The target is an anti-sigma factor antagonist from Cyanobacteriota, and the sequence shown may be one domain of it. Proteins of this family help control transcription by binding anti-sigma factors. The binder is a nanobody of 120 residues. Both chains are numbered sequentially from their first residue.

Target sequence: MALANNCEEILLRPQGCLDLRGGRWLQQQLESIAPRRYKFWVVDLSSVEFIDSSGLVALVGGLNAATQAGARLILCGLRPSAQLIFDITQLDRVFTIFETYEALLASLSIPEEVSLL

Starting nanobody sequence: QVQLQESGGGLVQAGGSLRLSCAASGSFSYIIFMGWYRQAPGKQRELVAAIYSNGRTEYANSVKGRFTISRDNAANTVYLQMNSLKPEDTAVYYCNVLARIRRNWFQVYWGQGTQVTVSS

Predicted starting complex, target first:
Amino acid sequence: MALANNCEEILLRPQGCLDLRGGRWLQQQLESIAPRRYKFWVVDLSSVEFIDSSGLVALVGGLNAATQAGARLILCGLRPSAQLIFDITQLDRVFTIFETYEALLASLSIPEEVSLL
Amino acid sequence: QVQLQESGGGLVQAGGSLRLSCAASGSFSYIIFMGWYRQAPGKQRELVAAIYSNGRTEYANSVKGRFTISRDNAANTVYLQMNSLKPEDTAVYYCNVLARIRRNWFQVYWGQGTQVTVSS
């Protein structure tokens, strides 16, 4: 399910399986939003139970598409069941990943000039 | 750029075996996974099998126990051993590779496809 946010970011919340079908859905959503010039493309994976190789293709395709559109792709809510595939592929070192969407929002709201410790 | 060279398809009787191969060559940092998809006439493309760089595998339920995917990391080549073939395995089989080309840039590559036909 795609949720639009104001001007700076857009939130996509895939559900169930990020497999061939789920991956195609995600790719189509990201393609539809690319012309809208959001700064951040956020994919919240907290409702994704399972990711296979087809899902990884979709996520990497999204990363490349965001780069080409001048946007940043950000993931959040990666579940333990999916963390293993990121570890073995080293994609956890490639994607910007937050524990939750709320943690991401807190990060985006903090001005660079304010040090939090 | 990455180039894929597929081989091994053909016509076989039900119960027979075929071995598909796909070799990846060209410029890349490393290959994240290699695998096979298939598409029968009038059907959507489906995953058959994939193998990750650490040896982990994925299989479609319809081929478990009959197909075995393996990888030669030195040759960047993936193999699909297809045993106990059935007419419903008839499809075009496509090699699929996800590769890291350079820092934070990844590419998906698809082979041209190889026909597998299983006669009854």

The site is mostly helical. One part presents Ser53, Ser54, Leu56, Val57, Val60, Leu63 and Asn64, with Asp52 in the loop just before it. Another presents Ile85, Ile88, Thr89, Leu91 and Val94. The surface is therefore largely greasy, with a polar edge around Asp52 and Ser53.

In the starting design, CDR1 and CDR2 covered Ser53, Ile88 and Thr89, while CDR3 lay over Val60, Leu63, Leu91 and Val94. The structures were modelled, and every rise, fall or lack of change reported here is a computed estimate, not a measurement.

## Variant 1: phenylalanine 33 to arginine, serine 53 to proline

This pair of CDR changes was predicted to give a much weaker binder than the starting design, which remained the running best. Phe33 in CDR1 had packed against the target's Ser53 and Val57, while the binder's own Ser53, in CDR2, only grazed Ile88. With both changes, the model no longer placed the nanobody reliably. Arginine's charge may have suited the Val57 side poorly, but the two effects cannot be separated.

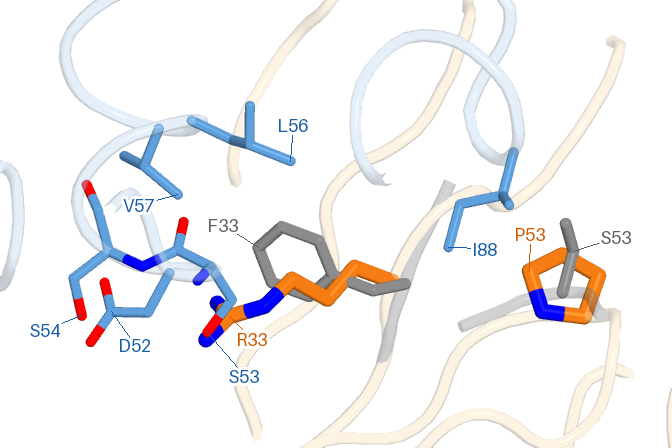
Phenylalanine 33 to arginine and serine 53 to proline, laid onto the earlier pose, with the old side chains gray, the new ones orange and target residues including Ser53, Val57 and Ile88 blue. Throughout, dashed lines are the polar contacts of just the one model drawn; only those that persist from model to model count as bonds in the text.

## Variant 2: phenylalanine 106 to aspartate

This single CDR3 change scored far below the running best, which was kept. Phe106 had packed on Val60, Leu63, Leu91 and Val94, and its backbone had hydrogen-bonded to Asn64. No dependable placement survived the change. A likely reason is that aspartate put a negative charge where the target offers mainly hydrophobic side chains.

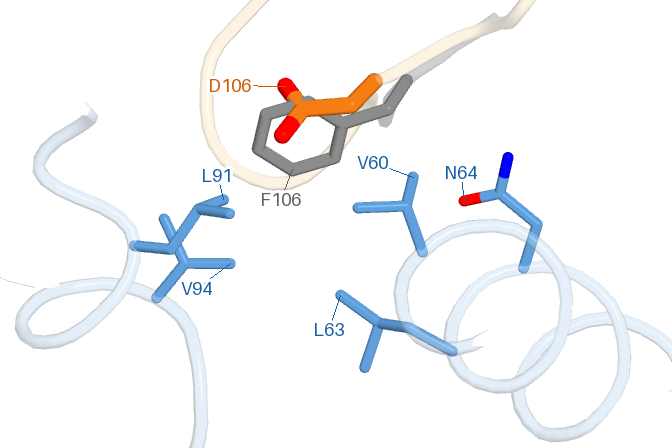
Phenylalanine 106 to aspartate, laid onto the earlier pose, with the target's Val60, Leu63, Asn64, Leu91 and Val94.

## Variant 3: phenylalanine 33 to proline

Proline at position 33 was expected to destabilize the complex severely, so the running best stood. Here the change was made alone, and again the model lost a trustworthy arrangement. Proline is smaller than phenylalanine and has no aromatic ring, so it probably could not replace the packing on Ser53 and Val57.

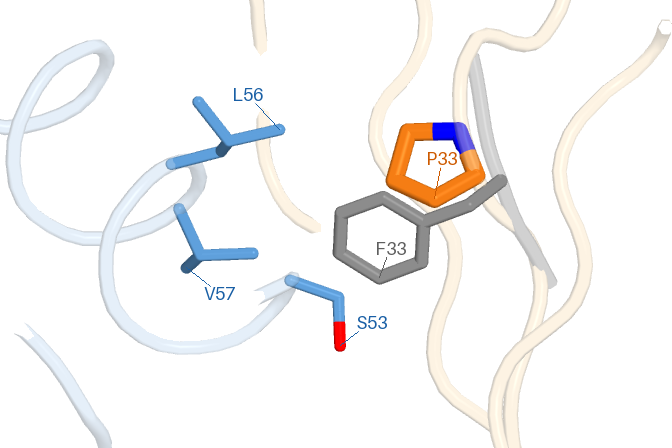
Phenylalanine 33 to proline, with the target's Ser53, Leu56 and Val57.

## Variant 4: asparagine 54 to valine, glutamate 58 to isoleucine

Together, these CDR2 changes were predicted to make a far weaker binder, and neither was carried forward. Asn54 had packed on Ile88. Glu58 had packed on Asp52 and Ser53 and hydrogen-bonded to Ser53, including its backbone, despite sitting near the like charge of Asp52. The new interface could not be modelled with confidence. Isoleucine's side chain cannot hydrogen-bond, which may have mattered, though valine 54 could have contributed.

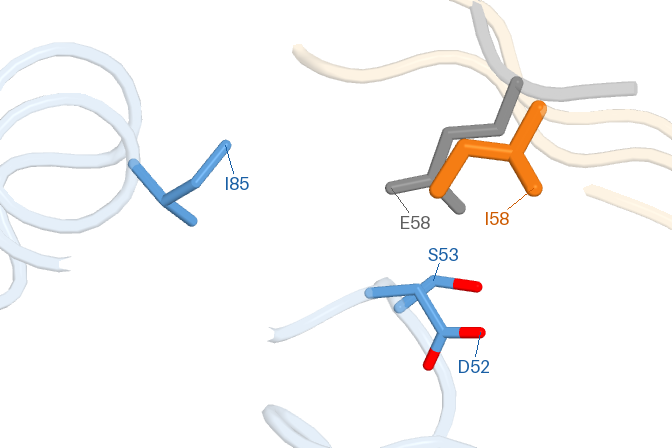
Glutamate 58 to isoleucine, with the target's Asp52, Ser53 and Ile85.

## Variant 5: glutamate 58 to histidine

On its own, histidine at position 58 scored far below the running best, which did not change. It removed the negative charge facing Asp52, yet the predicted binding mode became unreliable. Easing that repulsion was evidently not enough. Histidine differs from glutamate in both shape and charge, and probably could not take over its bonds to Ser53.

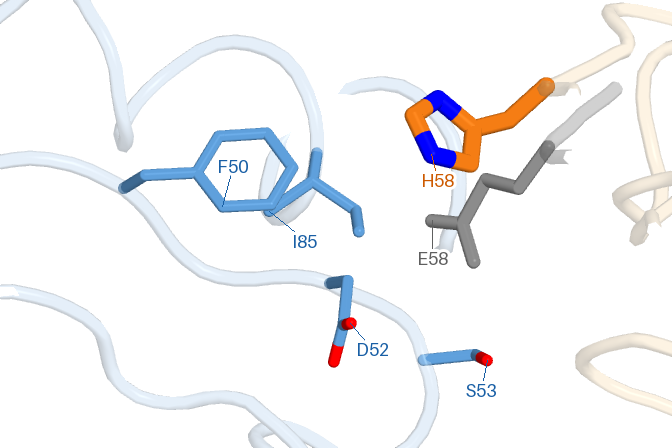
Glutamate 58 to histidine, with the target's Phe50, Asp52, Ser53 and Ile85.

## Variant 6: glutamate 58 to aspartate

This conservative change was predicted to yield a weaker binder, by a clear margin though not a drastic one, and the running best was retained. Aspartate kept the charge but only skimmed Asp52 and Ser53, without the hydrogen bonds. Nearby, Tyr52 also lost its packing on Thr89. The shorter side chain presumably fell short of the contacts glutamate had made.

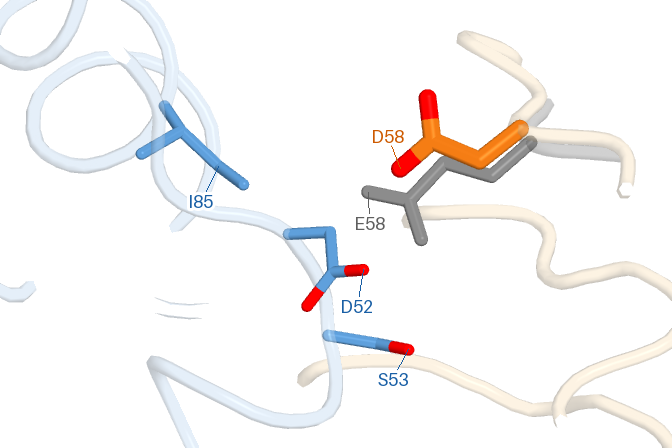
Glutamate 58 to aspartate, with the target's Asp52, Ser53 and Ile85.

## Variant 7: alanine 50 to proline, phenylalanine 106 to tyrosine

The combination scored below the running best, which held its place. Pro50, in CDR2, gained packing on Ser53, where alanine had made only slight contact. Tyr106 kept its backbone hydrogen bond to Asn64 and its packing on Val94, but lost Val60, Leu63 and Leu91. Elsewhere, Tyr52 and Glu58 lost their bonds to the backbone of Ser53, while Phe33, Tyr37 and Leu47 gained contacts. Tyrosine's added hydroxyl may have been unwelcome among greasy residues, but the proline may share the blame.

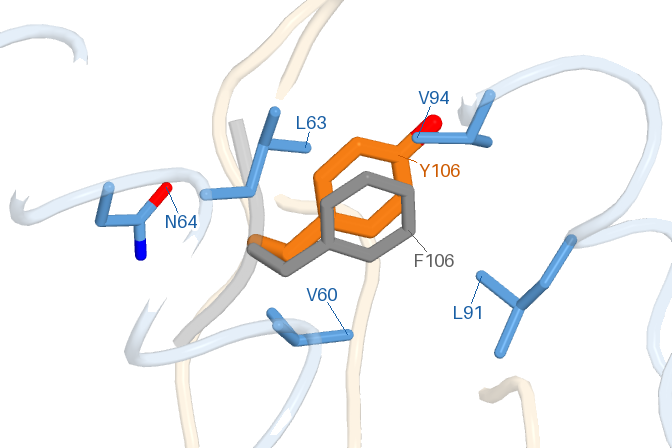
Phenylalanine 106 to tyrosine, with the target's Val60, Leu63, Asn64, Leu91 and Val94.

## Variant 8: tyrosine 30 to arginine, phenylalanine 33 to leucine, isoleucine 101 to leucine

This triple change was predicted to stabilize the complex, and all three substitutions passed into the new running best. The contacts do not explain why. Arg30 merely brushed Gln90, Leu33 kept Ser53 but not Val57, and residue 101 made no lasting contact before or after. Trp105 lost Asn64 and Gln68, and Phe106 lost Leu63. The gain belongs to the set, not to any one member.

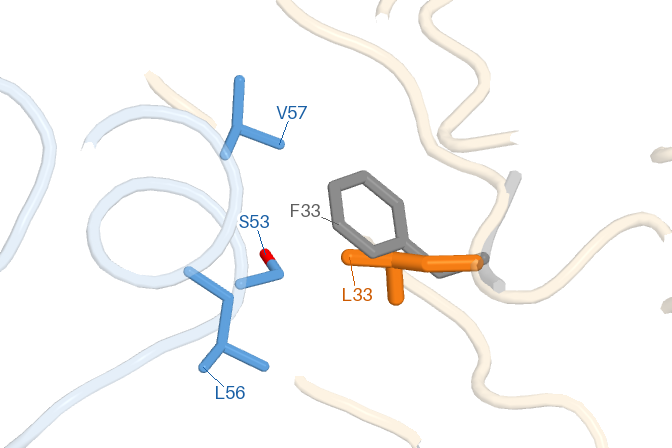
Phenylalanine 33 to leucine, with the target's Ser53, Leu56 and Val57.

## Variant 9: leucine 33 to phenylalanine, glutamate 58 to leucine, phenylalanine 106 to asparagine

With these three changes, the design was expected to be a much weaker binder, and the running best was unaffected. Position 33 returned to its original residue, Glu58 lost its charge, and Phe106, which had been packing on Leu91 and Val94, became polar. The model found no dependable pose. Losing glutamate's hydrogen bonds and putting a polar group at 106 are both plausible causes, but this variant cannot rank them.

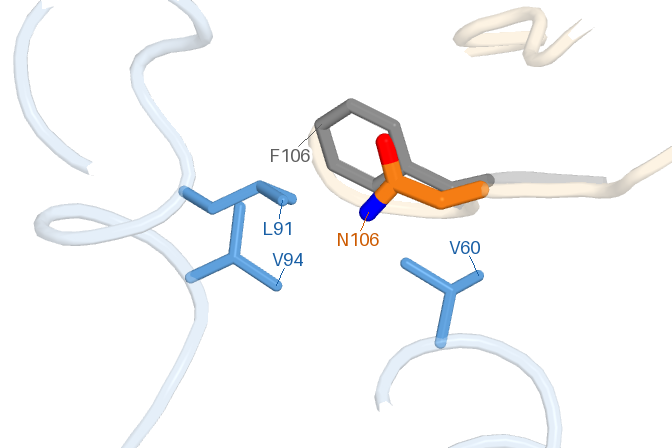
Phenylalanine 106 to asparagine, laid onto the earlier pose, with the target's Val60, Leu91 and Val94.

## Variant 10: glutamate 58 to valine

Made alone, this change was predicted to destabilize the complex greatly, and glutamate stayed. Glu58 had still been packing on Asp52 and Ser53 and hydrogen-bonding to Ser53. Valine is shorter and nonpolar, so it could not supply those bonds, and confidence in the placement collapsed.

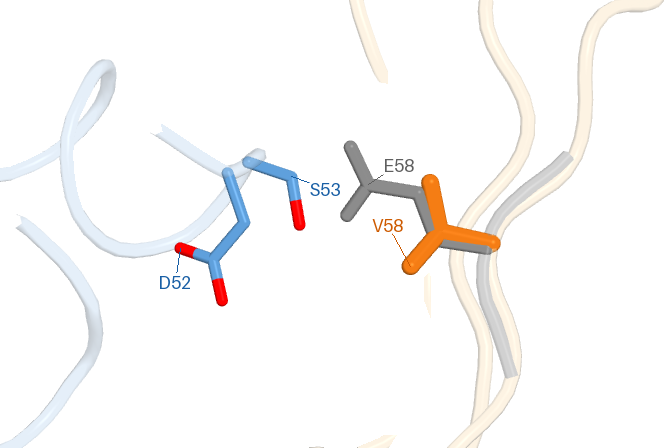
Glutamate 58 to valine, laid onto the earlier pose, with the target's Asp52 and Ser53.

## Variant 11: alanine 99 to valine, tryptophan 105 to tyrosine

This CDR3 pair scored above the running best and replaced it. The visible contacts changed little: residue 99 had no steady partner on the target in either version, and Tyr105 made only light contact with Asn64, where Trp105 had made none that lasted. The interface therefore offers no clear reason for the improvement, nor a way to divide it between the changes.

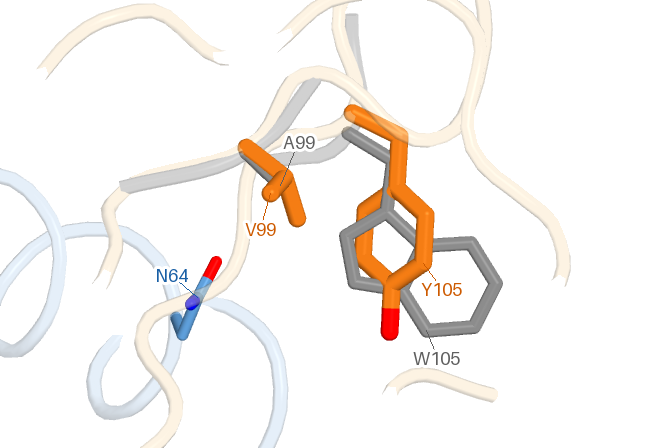
Tryptophan 105 to tyrosine and alanine 99 to valine, with the target's Asn64.

## Variant 12: isoleucine 32 to tyrosine, leucine 33 to alanine, asparagine 54 to tyrosine

The three changes together were predicted to produce a far weaker binder, so none was kept. Ile32 had packed on Thr89, Leu33 on Ser53 and Asn54 on Ile88. Afterward, no arrangement could be trusted. Two side chains grew much larger while one shrank, which may have upset the fit, but the individual effects remain unknown.

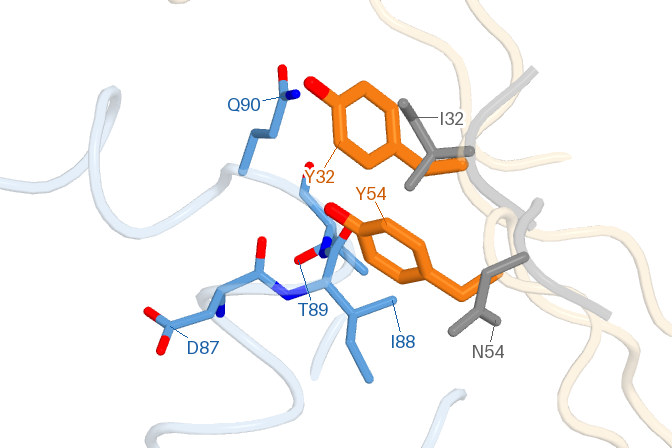
Asparagine 54 to tyrosine and isoleucine 32 to tyrosine, laid onto the earlier pose, with the target's Asp87, Ile88, Thr89 and Gln90.

## Variant 13: leucine 98 to alanine

Trimming this one CDR3 side chain put the design far below the running best, which was retained. Leu98 had packed on Val60, and Ala98 made no steady contact. Arg30 gained a hydrogen bond to Gln90 and Ile32 gained packing on Leu91, but these did not compensate. The likely cause is the loss of hydrophobic bulk against Val60.

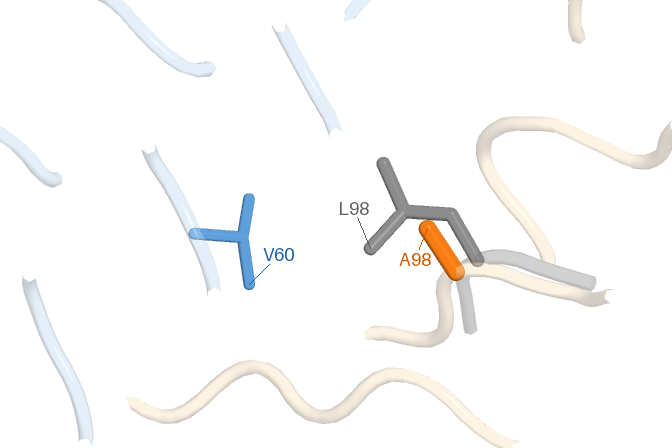
Leucine 98 to alanine, with the target's Val60.

## Variant 14: isoleucine 32 to tyrosine, leucine 33 to threonine, tyrosine 52 to lysine

This trio was expected to weaken binding severely, and the running best continued unchanged. Tyr52 had been a broad CDR2 contact, packing on Ser53, Ile85 and Thr89 and hydrogen-bonding to the backbone of Ser53. The model could not place the altered interface securely. Replacing an aromatic ring with a charged, flexible chain probably hurt, although the CDR1 changes may also have contributed.

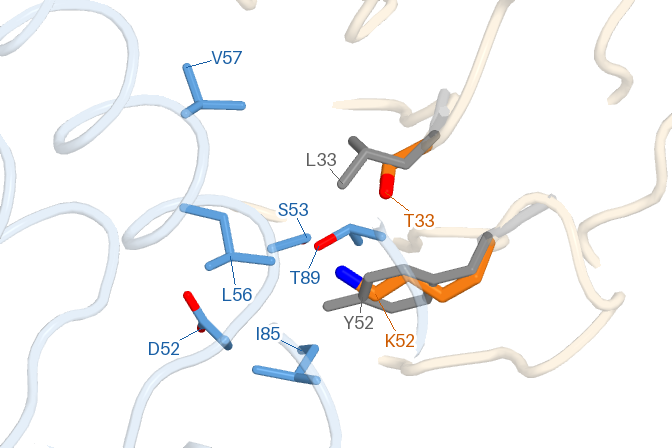
Tyrosine 52 to lysine and leucine 33 to threonine, laid onto the earlier pose, with target residues including Ser53, Val57, Ile85 and Thr89.

## Variant 15: asparagine 54 to tyrosine, asparagine 96 to serine, tyrosine 105 to leucine

As a group, these changes were predicted to make a weaker binder, and they were dropped. Tyr54 still packed on Ile88, Ser96 lost a faint contact with Val57, and Leu105 exchanged a light touch on Asn64 for one on Val94. Phe106 gained Gln90, but Tyr52 lost Ile85 and Thr89. That loss may account for part of the decline, though no single change can be held responsible.

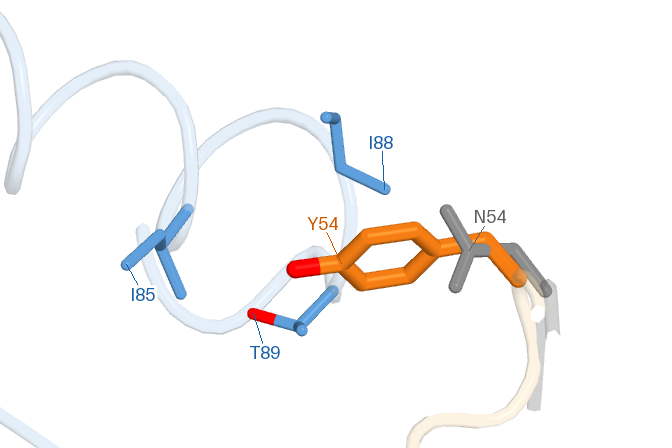
Asparagine 54 to tyrosine, with the target's Ile85, Ile88 and Thr89.

## Variant 16: phenylalanine 106 to leucine

This lone change was predicted to give a stronger binder and became the running best. Phe106 had packed on Leu91 and Val94. Leu106 kept both, added Val60, and formed a backbone hydrogen bond to Asn64, while Gln107 lost its own bond to that residue. Arg56 also gained packing on Ile85. Leucine is nonpolar and more compact than phenylalanine, which probably suited this hydrophobic patch.

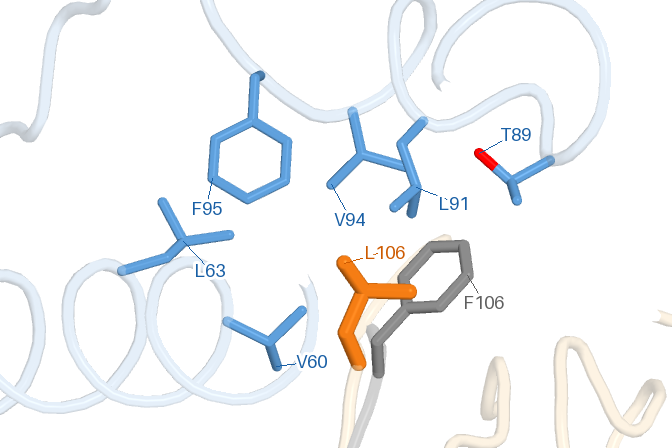
Phenylalanine 106 to leucine, with the target's Val60, Leu63, Thr89, Leu91, Val94 and Phe95.

## The final design

The last running best was the best design overall, and it was predicted to be a far stronger binder than the starting nanobody. It carried arginine 30, leucine 33, valine 99, leucine 101, tyrosine 105 and leucine 106. In its model, Arg30 hydrogen-bonded to Gln90 and to the backbone of Thr89.

Final nanobody sequence: QVQLQESGGGLVQAGGSLRLSCAASGSFSRIILMGWYRQAPGKQRELVAAIYSNGRTEYANSVKGRFTISRDNAANTVYLQMNSLKPEDTAVYYCNVLVRLRRNYLQVYWGQGTQVTVSS

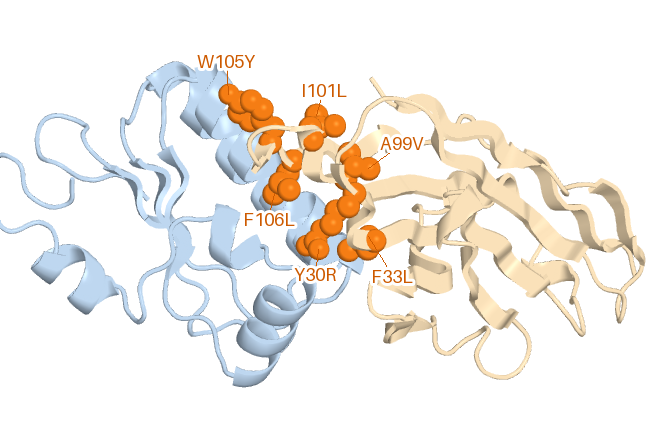
The whole final complex, with the target pale blue, the binder pale orange and the side chains that differ from the start shown as orange spheres.

## What this target wants from a binder

The predictions favor a nonpolar CDR3 against the helical patch. Position 106 should carry a hydrophobic side chain: leucine was favored over phenylalanine, aspartate alone was strongly disfavored, and asparagine and tyrosine fared poorly in combinations. Position 98 needs leucine's bulk against Val60, since alanine was much worse.

At the polar edge, position 58 calls for glutamate. Its hydrogen bonds to Ser53 appear to outweigh its closeness to Asp52. Aspartate, histidine and valine each lowered the prediction alone, and isoleucine and leucine did so in company.

Other positions are less settled. Leucine at 33 came with a favorable set, while proline there was strongly disfavored. Tyr52, Ile32 and Asn54 are best kept, because every variant that altered them was predicted to be weaker, although none tested them alone. The benefits linked to positions 30, 99, 101 and 105 came from grouped changes and remain unassigned. Above all, avoid placing charge in the patch formed by Val60, Leu91 and Val94, or giving up glutamate's bonds to Ser53.